# Mutations in a nanobody directed at GrlR

The surface covered by this nanobody lay across several strands and the neighboring loops of GrlR, a negative regulator of the type III secretion system, here from Maricaulaceae. It presented a mixture of charged, polar and hydrophobic side chains. All statements about binding below rest on the scoring of interfaces in predicted structures, so neither structures nor outcomes were measured.

Target sequence: MNNGLYIASFRTPLDDAKGVIMIQDQKVMGGDSGMYYVGSVSGPDNDLQVKMVVTNHDPSRLSVFGEFDKFALTLTGKREGDSYVFQGRADAAPSMRFEAVLEKAAD

Starting nanobody: DVQLVESGGGLVQAGGSLRLSCAASGFPFSTYSMYWGRQAPGKGREWVSGIGSDGGVTAYASSVKGRFTISRDNAKNTLYLQMNNLKPEDTALYYCARKNEGGFQLAYWGQGTQVTVSS

Predicted starting complex, target first:
């Protein structure tokens, strides 16, 4: 997966949001107004795996993720044209499906 | 302006039932997922339940799953929470909530409706 800054469009069964993700040397780091994400990406562009931890950075506010202020997320994905598409689940809540589309914003 | 007005709270004995309502205005209700939260005296807010914009997807906190049912009527701009088999630990001020635009935070809340469960 190419290094750079990405706009991430997330979707769950209940809701959607956008965040910003930096990919650098297989490291994944990013956030949005309520959560931050830290993890890694591995594999070739046709068989990517992301493992990341999502953490609520504003504990005075509730998130849409229910009881989970911190959870692990495993996504698989691939390059599709100029974007990367991912799908997966929260490890502790497998019924919580995640989809993500990453579009490069800067190098 | 986003407005959320909760009603239907009251005093009930353990094992009893209540139905809460949340009247929404000031935004396109049918395009937003909606949520219930609660706050017991001296505690932080607790996430209770969520429902997708068309009502097809629901989620519940483990402490209420199987006892509470979230629903919505998009024609009436109203969110509901049916609470069955109530326990003293369900005593709290109950809020309906909507997320902020573009994010995952619950940012808009009503003033709440009090639920008190006596043993």

Residues are numbered sequentially along each chain, without an antibody numbering scheme. In the starting model, the nanobody's CDR1 and CDR2 loops lay against the target's Pro13 to Asp15. CDR3 reached the strand from Asp15 to Lys18, along with Phe10 and the loops around Gly34 and Val64, while the framework met the target's Leu62, Gly66 and Glu67. Each variant was made from the best design so far, called the baseline, and compared with it.

1. Gly52Arg+Leu106Ile, in CDR2 and CDR3, was predicted to be neutral, and the starting design remained the baseline. The arginine rested against the target's Leu14, which glycine had only grazed. Isoleucine kept the backbone hydrogen bond and packing with the target's Leu62 and also touched Ser63. The pair alone could not show whether both mutations were harmless or one offset the other.

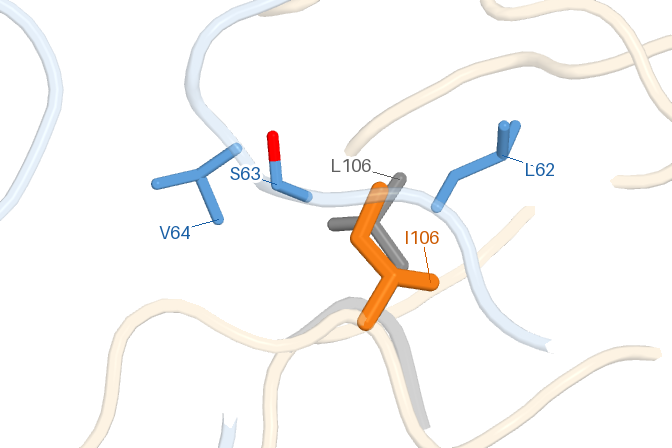
Leu106Ile beside the target's Leu62, Ser63 and Val64, with the old side chain in gray, the new one in orange and target residues in blue. The close-ups each come from a single predicted structure, whose polar contacts are dashed; a bond that most other predictions lack is treated as absent in the text.

2. Val57Thr, in CDR2, was predicted to bind about as well as the baseline and was not kept. Threonine, similar in shape to valine, preserved the packing on the target's Pro13 and Leu14 and added a hydrogen bond to the Pro13 backbone. That bond may only have repaid the cost of taking a hydroxyl out of water.

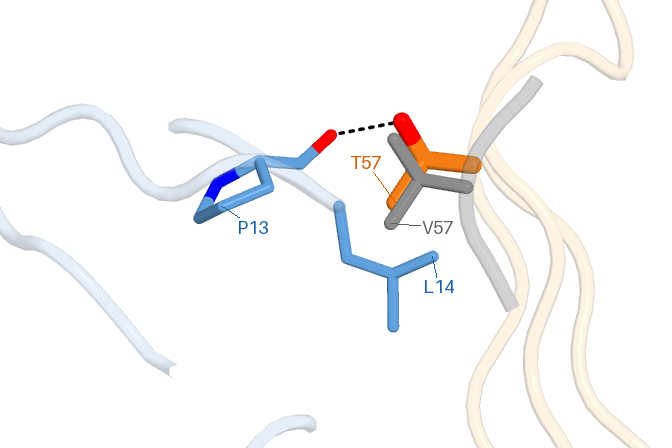
Val57Thr with the target's Pro13 and Leu14.

3. With Gly52Ser in CDR2, the nanobody was predicted to bind better, and this variant became the baseline. Glycine had brushed the target's Leu14, and serine made similarly faint contact with both Pro13 and Leu14. Elsewhere, the binder's Phe104 gained packing on the target's Met35. The local contacts explained little, although serine, being less flexible than glycine, may have steadied the loop.

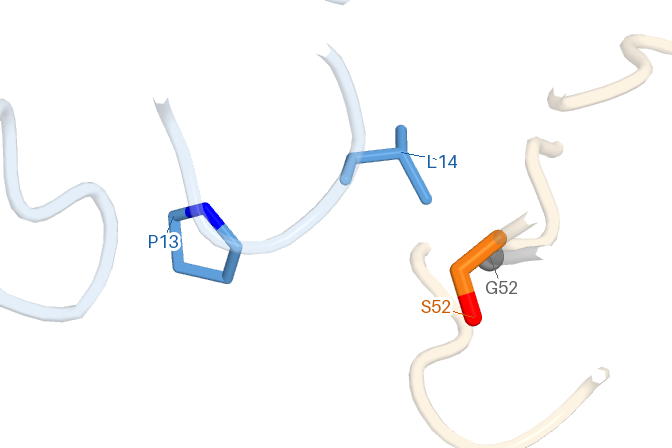
Gly52Ser next to Pro13 and Leu14 of the target.

4. Gly103Ile, in CDR3, was predicted to be deleterious and was dropped. Glycine had lain lightly against the target's Asp16 to Lys18, Asp32 and Ser33. Isoleucine reached the target's Phe10, but the pose shifted, and framework contacts with the target's Gly66 and Glu67 were lost as others formed. There was probably no room for a branched side chain without moving the binder.

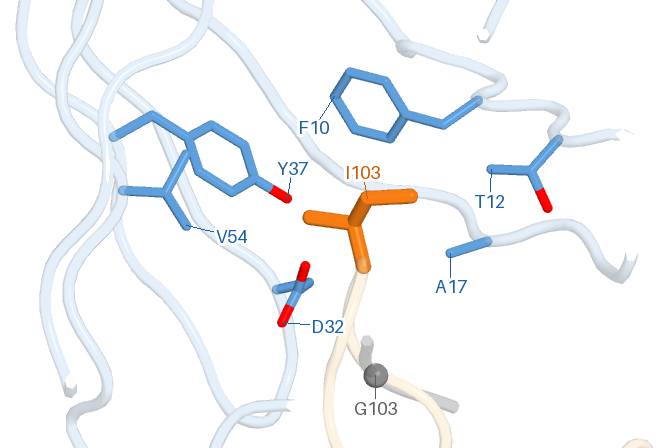
Gly103Ile near the target's Phe10, Thr12, Ala17 and Asp32, with the old binder laid onto the new pose.

5. The CDR2 variant Gly50Ala was predicted to bind worse, so glycine stayed. The added methyl group turned a marginal contact with the target's Leu14 into packing. In CDR3, however, Asn100 lost its hydrogen bond to the target's Ser33, and Leu106 lost contact with the target's Ser63. Even this small addition may have changed how the rest of the binder was seated.

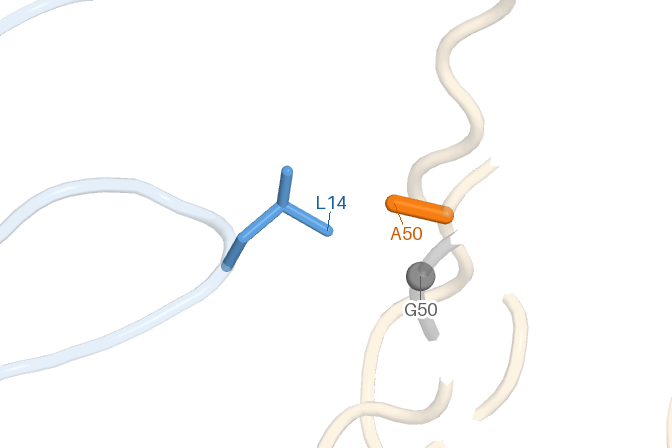
Gly50Ala and the target's Leu14.

6. Leu106Ile, now alone in CDR3, was predicted to be deleterious and was not carried forward. Both isomers made a backbone hydrogen bond with the target's Leu62 and lay against Leu62 and Ser63, and the binder's Lys99 even gained a salt bridge to the target's Asp15. The contacts did not explain the result. Branching closer to the backbone may have suited this position less well.

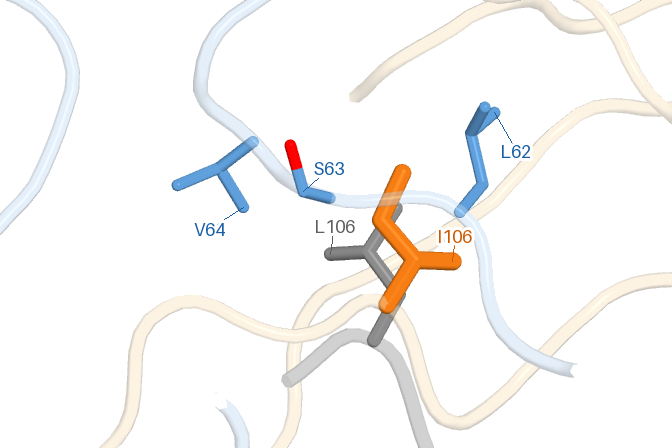
Leu106Ile alongside the target's Leu62, Ser63 and Val64.

7. Phe104Glu, in CDR3, was predicted to bind far worse and was rejected. The phenyl ring had nestled among the target's Phe10, Ala17, Met35, Val64 and Phe65, while the residue's backbone paired with that of Val64. The variant could not be placed reliably on the target. A carboxylate is costly to bury and was probably a poor substitute for a ring in such a hydrophobic pocket.

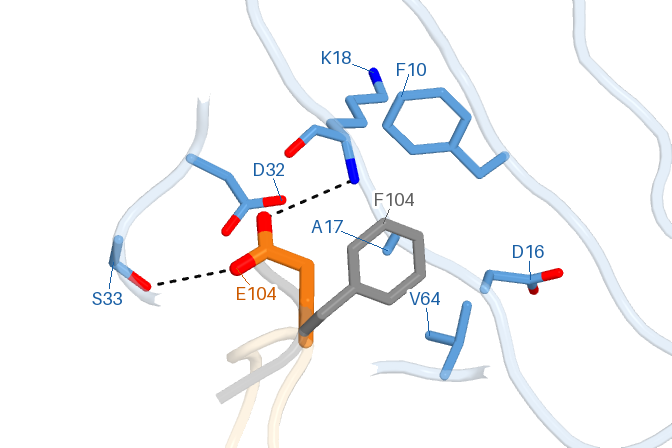
Phe104Glu among target residues including Phe10, Ala17, Asp32 and Val64.

8. The CDR1 mutation Tyr35Leu was predicted to be strongly deleterious, leaving the baseline unchanged. Tyrosine had hydrogen-bonded to the target's Asp15 and leaned on Val64, linking a strand to a loop. With leucine, no dependable binding arrangement emerged. Leucine is shorter and has no hydroxyl, which suggested that hydrophobicity alone was not enough here.

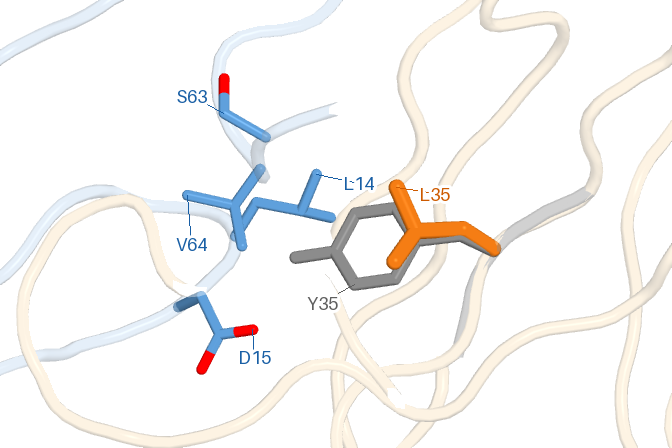
Tyr35Leu laid onto the earlier design's pose, with the target's Leu14, Asp15, Ser63 and Val64.

9. Lys99Phe, in CDR3, gave a variant predicted to bind much worse, and it was set aside. Lysine had stretched along the target's Asp15 and Val64, whereas the variant's position on the target was uncertain. A rigid, uncharged ring probably could not replace a flexible, positive side chain beside this acidic strand.

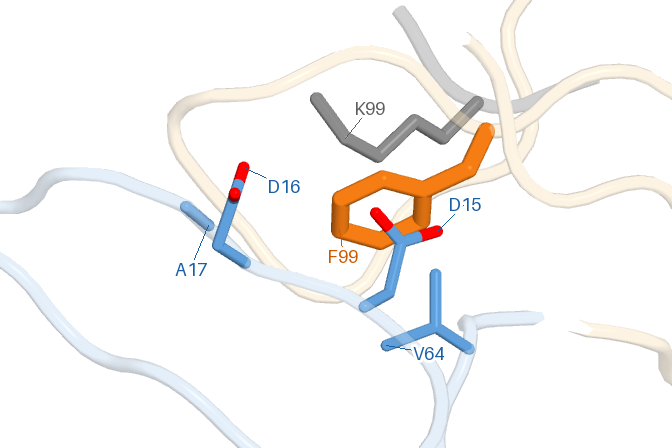
Lys99Phe superposed on the earlier design's pose, with the target's Asp15, Asp16, Ala17 and Val64.

10. Ala107Gln, late in CDR3, was predicted to be neutral and was not adopted. Alanine had scarcely reached the target's Arg61, and glutamine found no consistent partner. Some packing was gained and some lost elsewhere. The position seemed to lie at the rim of the interface, where a longer polar side chain could face solvent.

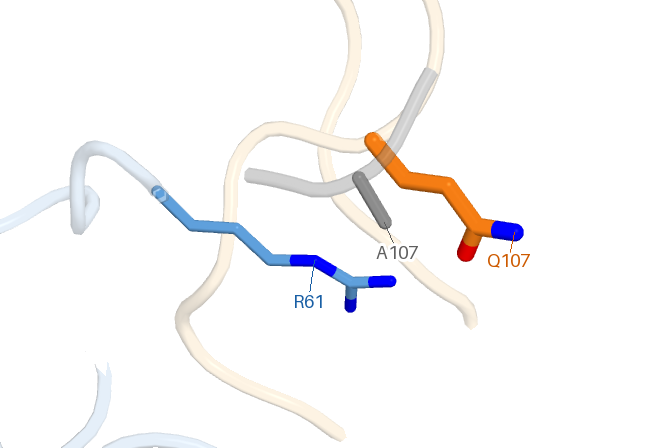
Ala107Gln and Arg61 of the target.

11. Ser53Arg, in CDR2, was predicted to be strongly beneficial and entered the baseline. Serine had made no lasting contact with the target, but arginine formed salt bridges with both Asp15 and Asp16. The backbone of the binder's Phe104 also gained a hydrogen bond to the target's Asp32. Arginine's length and charge most likely let a previously idle position engage the acidic pair.

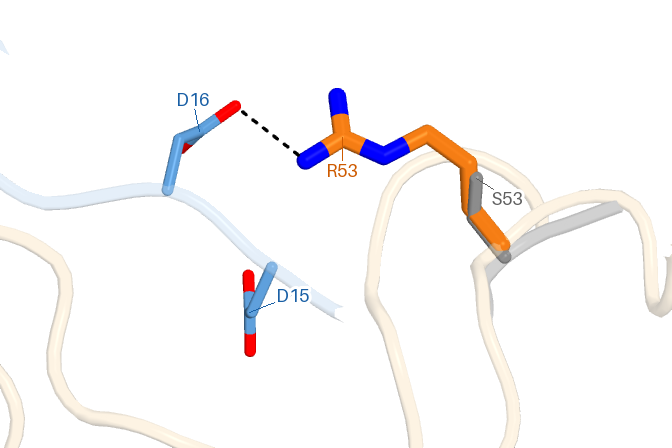
Ser53Arg with the target's Asp15 and Asp16.

12. Val57Phe+Gln105Asp, in CDR2 and CDR3, was predicted to bind better, and both mutations were carried forward. Phenylalanine covered the target's Pro13 and Leu14, as valine had. Glutamine had simply rested on the target's Arg61, whereas aspartate formed a salt bridge with it and hydrogen-bonded to the target's Ser33 and Gly34 backbone. These bonds may have outweighed repulsion from the target's nearby Asp32, and the larger ring may also have helped. Neither mutation was tested alone, so the credit could not be assigned.

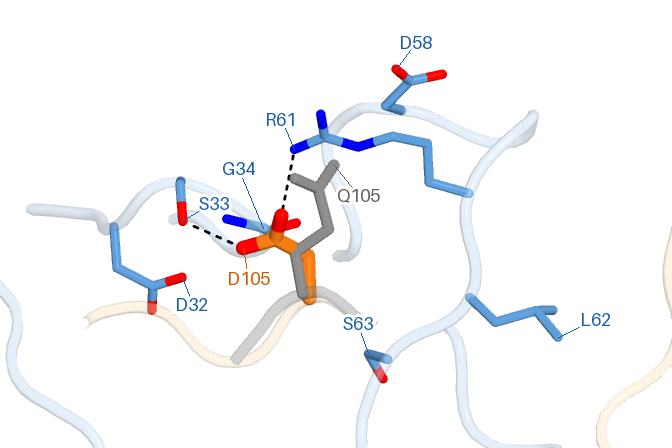
Gln105Asp among target residues including Asp32, Ser33, Gly34 and Arg61.

13. The CDR3 charge reversal Lys99Asp was predicted to be highly deleterious and was discarded. Lysine had lain against the target's Asp15 and Val64 and donated a hydrogen bond to the Asp16 backbone. Aspartate kept only the Asp15 contact, bringing like charges together, and the binder's Tyr35 lost its hydrogen bond to that same residue. Repulsion appeared to disturb the neighboring contacts too.

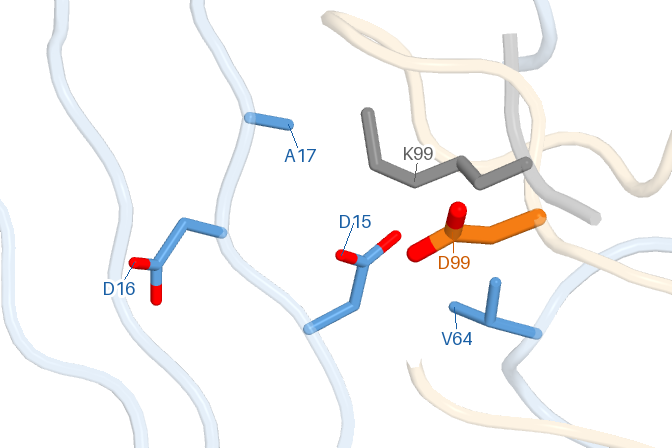
Lys99Asp beside the target's Asp15, Asp16, Ala17 and Val64.

14. Lys99Gln, at the same position, was predicted to bind worse, so lysine was retained. Glutamine preserved the packing on the target's Asp15 and the bond to the Asp16 backbone, but no longer touched Val64. The penalty was smaller than with phenylalanine or aspartate. Together, these variants suggested that a flexible hydrogen bond donor did part of the job, and that lysine's charge and reach did the rest.

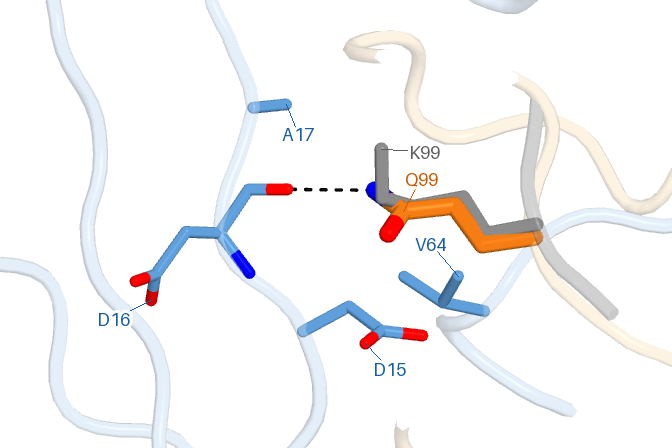
Lys99Gln with Asp15, Asp16, Ala17 and Val64 of the target.

15. Leu106Met, in CDR3, was predicted to be deleterious and was left out. Methionine kept leucine's backbone pairing with the target's Leu62 and its packing from Leu62 to Val64, and added a backbone hydrogen bond to the target's Arg61. Nothing in these contacts accounted for the decline. Since isoleucine alone had also fared worse, the site may have preferred leucine's particular shape.

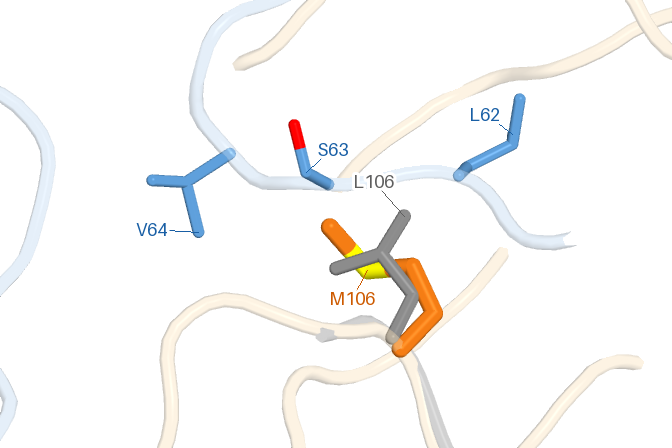
Leu106Met against the target's Leu62, Ser63 and Val64.

16. Phe57Val+Phe104Gly, in CDR2 and CDR3, was predicted to bind far worse, and the baseline stood. The ring at position 57 had covered the target's Pro13 and Leu14, and the one at 104 had filled the pocket around the target's Phe10 and Phe65. Without them, no trustworthy model of the complex was obtained. Valine had served at position 57 in earlier baselines, so the emptied pocket was the likelier cause, though this variant did not isolate it.

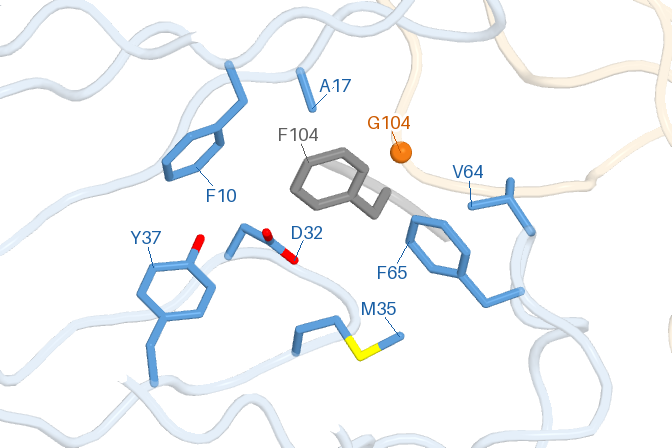
Phe104Gly amid target residues including Phe10, Ala17, Met35, Val64 and Phe65.

17. For Asn100Tyr in CDR3, predicted binding was much worse, and asparagine stayed. Its amide had hydrogen-bonded to the target's Ser33, whereas tyrosine only skimmed Arg61. The binder's Ser52 also lost its packing on the target's Leu14. The bulky ring probably could not fit where the short polar side chain had bonded, although the lost contacts may not explain so large an effect.

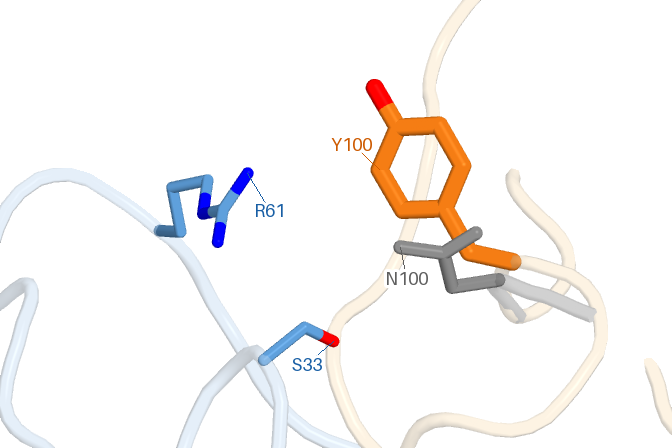
Asn100Tyr with the target's Ser33 and Arg61.

18. Tyr35Met+Ser52Trp, in CDR1 and CDR2, was predicted to be severely deleterious and was not kept. Tyrosine had bonded to the target's Asp15 and touched Leu14 and Val64, while serine had sat against Leu14. How the variant would dock remained unresolved. Loss of the tyrosine, as in Tyr35Leu, could have been responsible, as could crowding by tryptophan, or both.

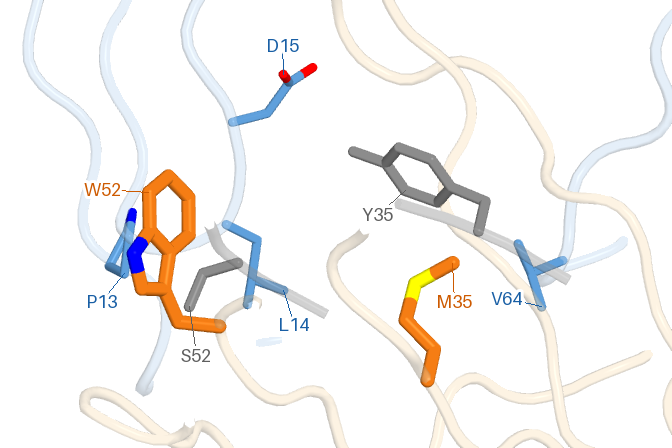
Tyr35Met+Ser52Trp laid onto the earlier design's pose, with the target's Pro13, Leu14, Asp15 and Val64.

The best design of the series was variant 12, which carried Gly52Ser+Ser53Arg+Val57Phe+Gln105Asp. It was predicted to bind far better than the starting nanobody, and its interface was modelled with confidence.

Final nanobody: DVQLVESGGGLVQAGGSLRLSCAASGFPFSTYSMYWGRQAPGKGREWVSGISRDGGFTAYASSVKGRFTISRDNAKNTLYLQMNNLKPEDTALYYCARKNEGGFDLAYWGQGTQVTVSS

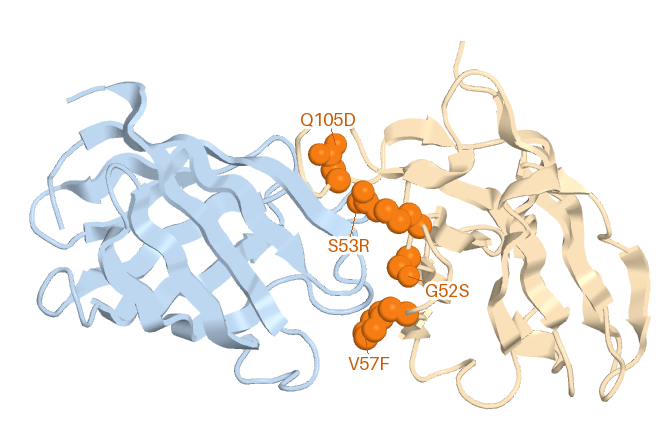
The whole final complex, with the target in pale blue, the binder in pale orange and the side chains that differ from the start as orange spheres.

Overall, the predictions favored a binder that filled the target's hydrophobic pocket and complemented the acidic strand beside it. The binder's Phe104 occupied the pocket formed by the target's Phe10, Ala17, Met35, Val64 and Phe65. The target's Asp15 and Asp16 were best met by long, positive side chains at binder positions 53 and 99, with the binder's Tyr35 supplying both a hydroxyl for Asp15 and a ring for Leu14 and Val64.

Around this core, the models favored a short polar side chain, asparagine, at binder position 100, facing the target's Ser33, and leucine at 106, paired with the backbone of the target's Leu62. Serine was preferred to glycine at binder position 52. The binder's Phe57, over the target's Pro13 and Leu14, and its Asp105, beside the target's Arg61, were supported only as a pair.

The predictions argued against putting an acidic residue at binder positions 99 or 104, removing the rings at 35 or 104, introducing rings at 99 or 100, and enlarging the glycines at 50 and 103. Extra contacts alone were an unreliable guide. The largest predicted gain came from giving an unused position a charge complementary to the target while leaving the established anchors in place.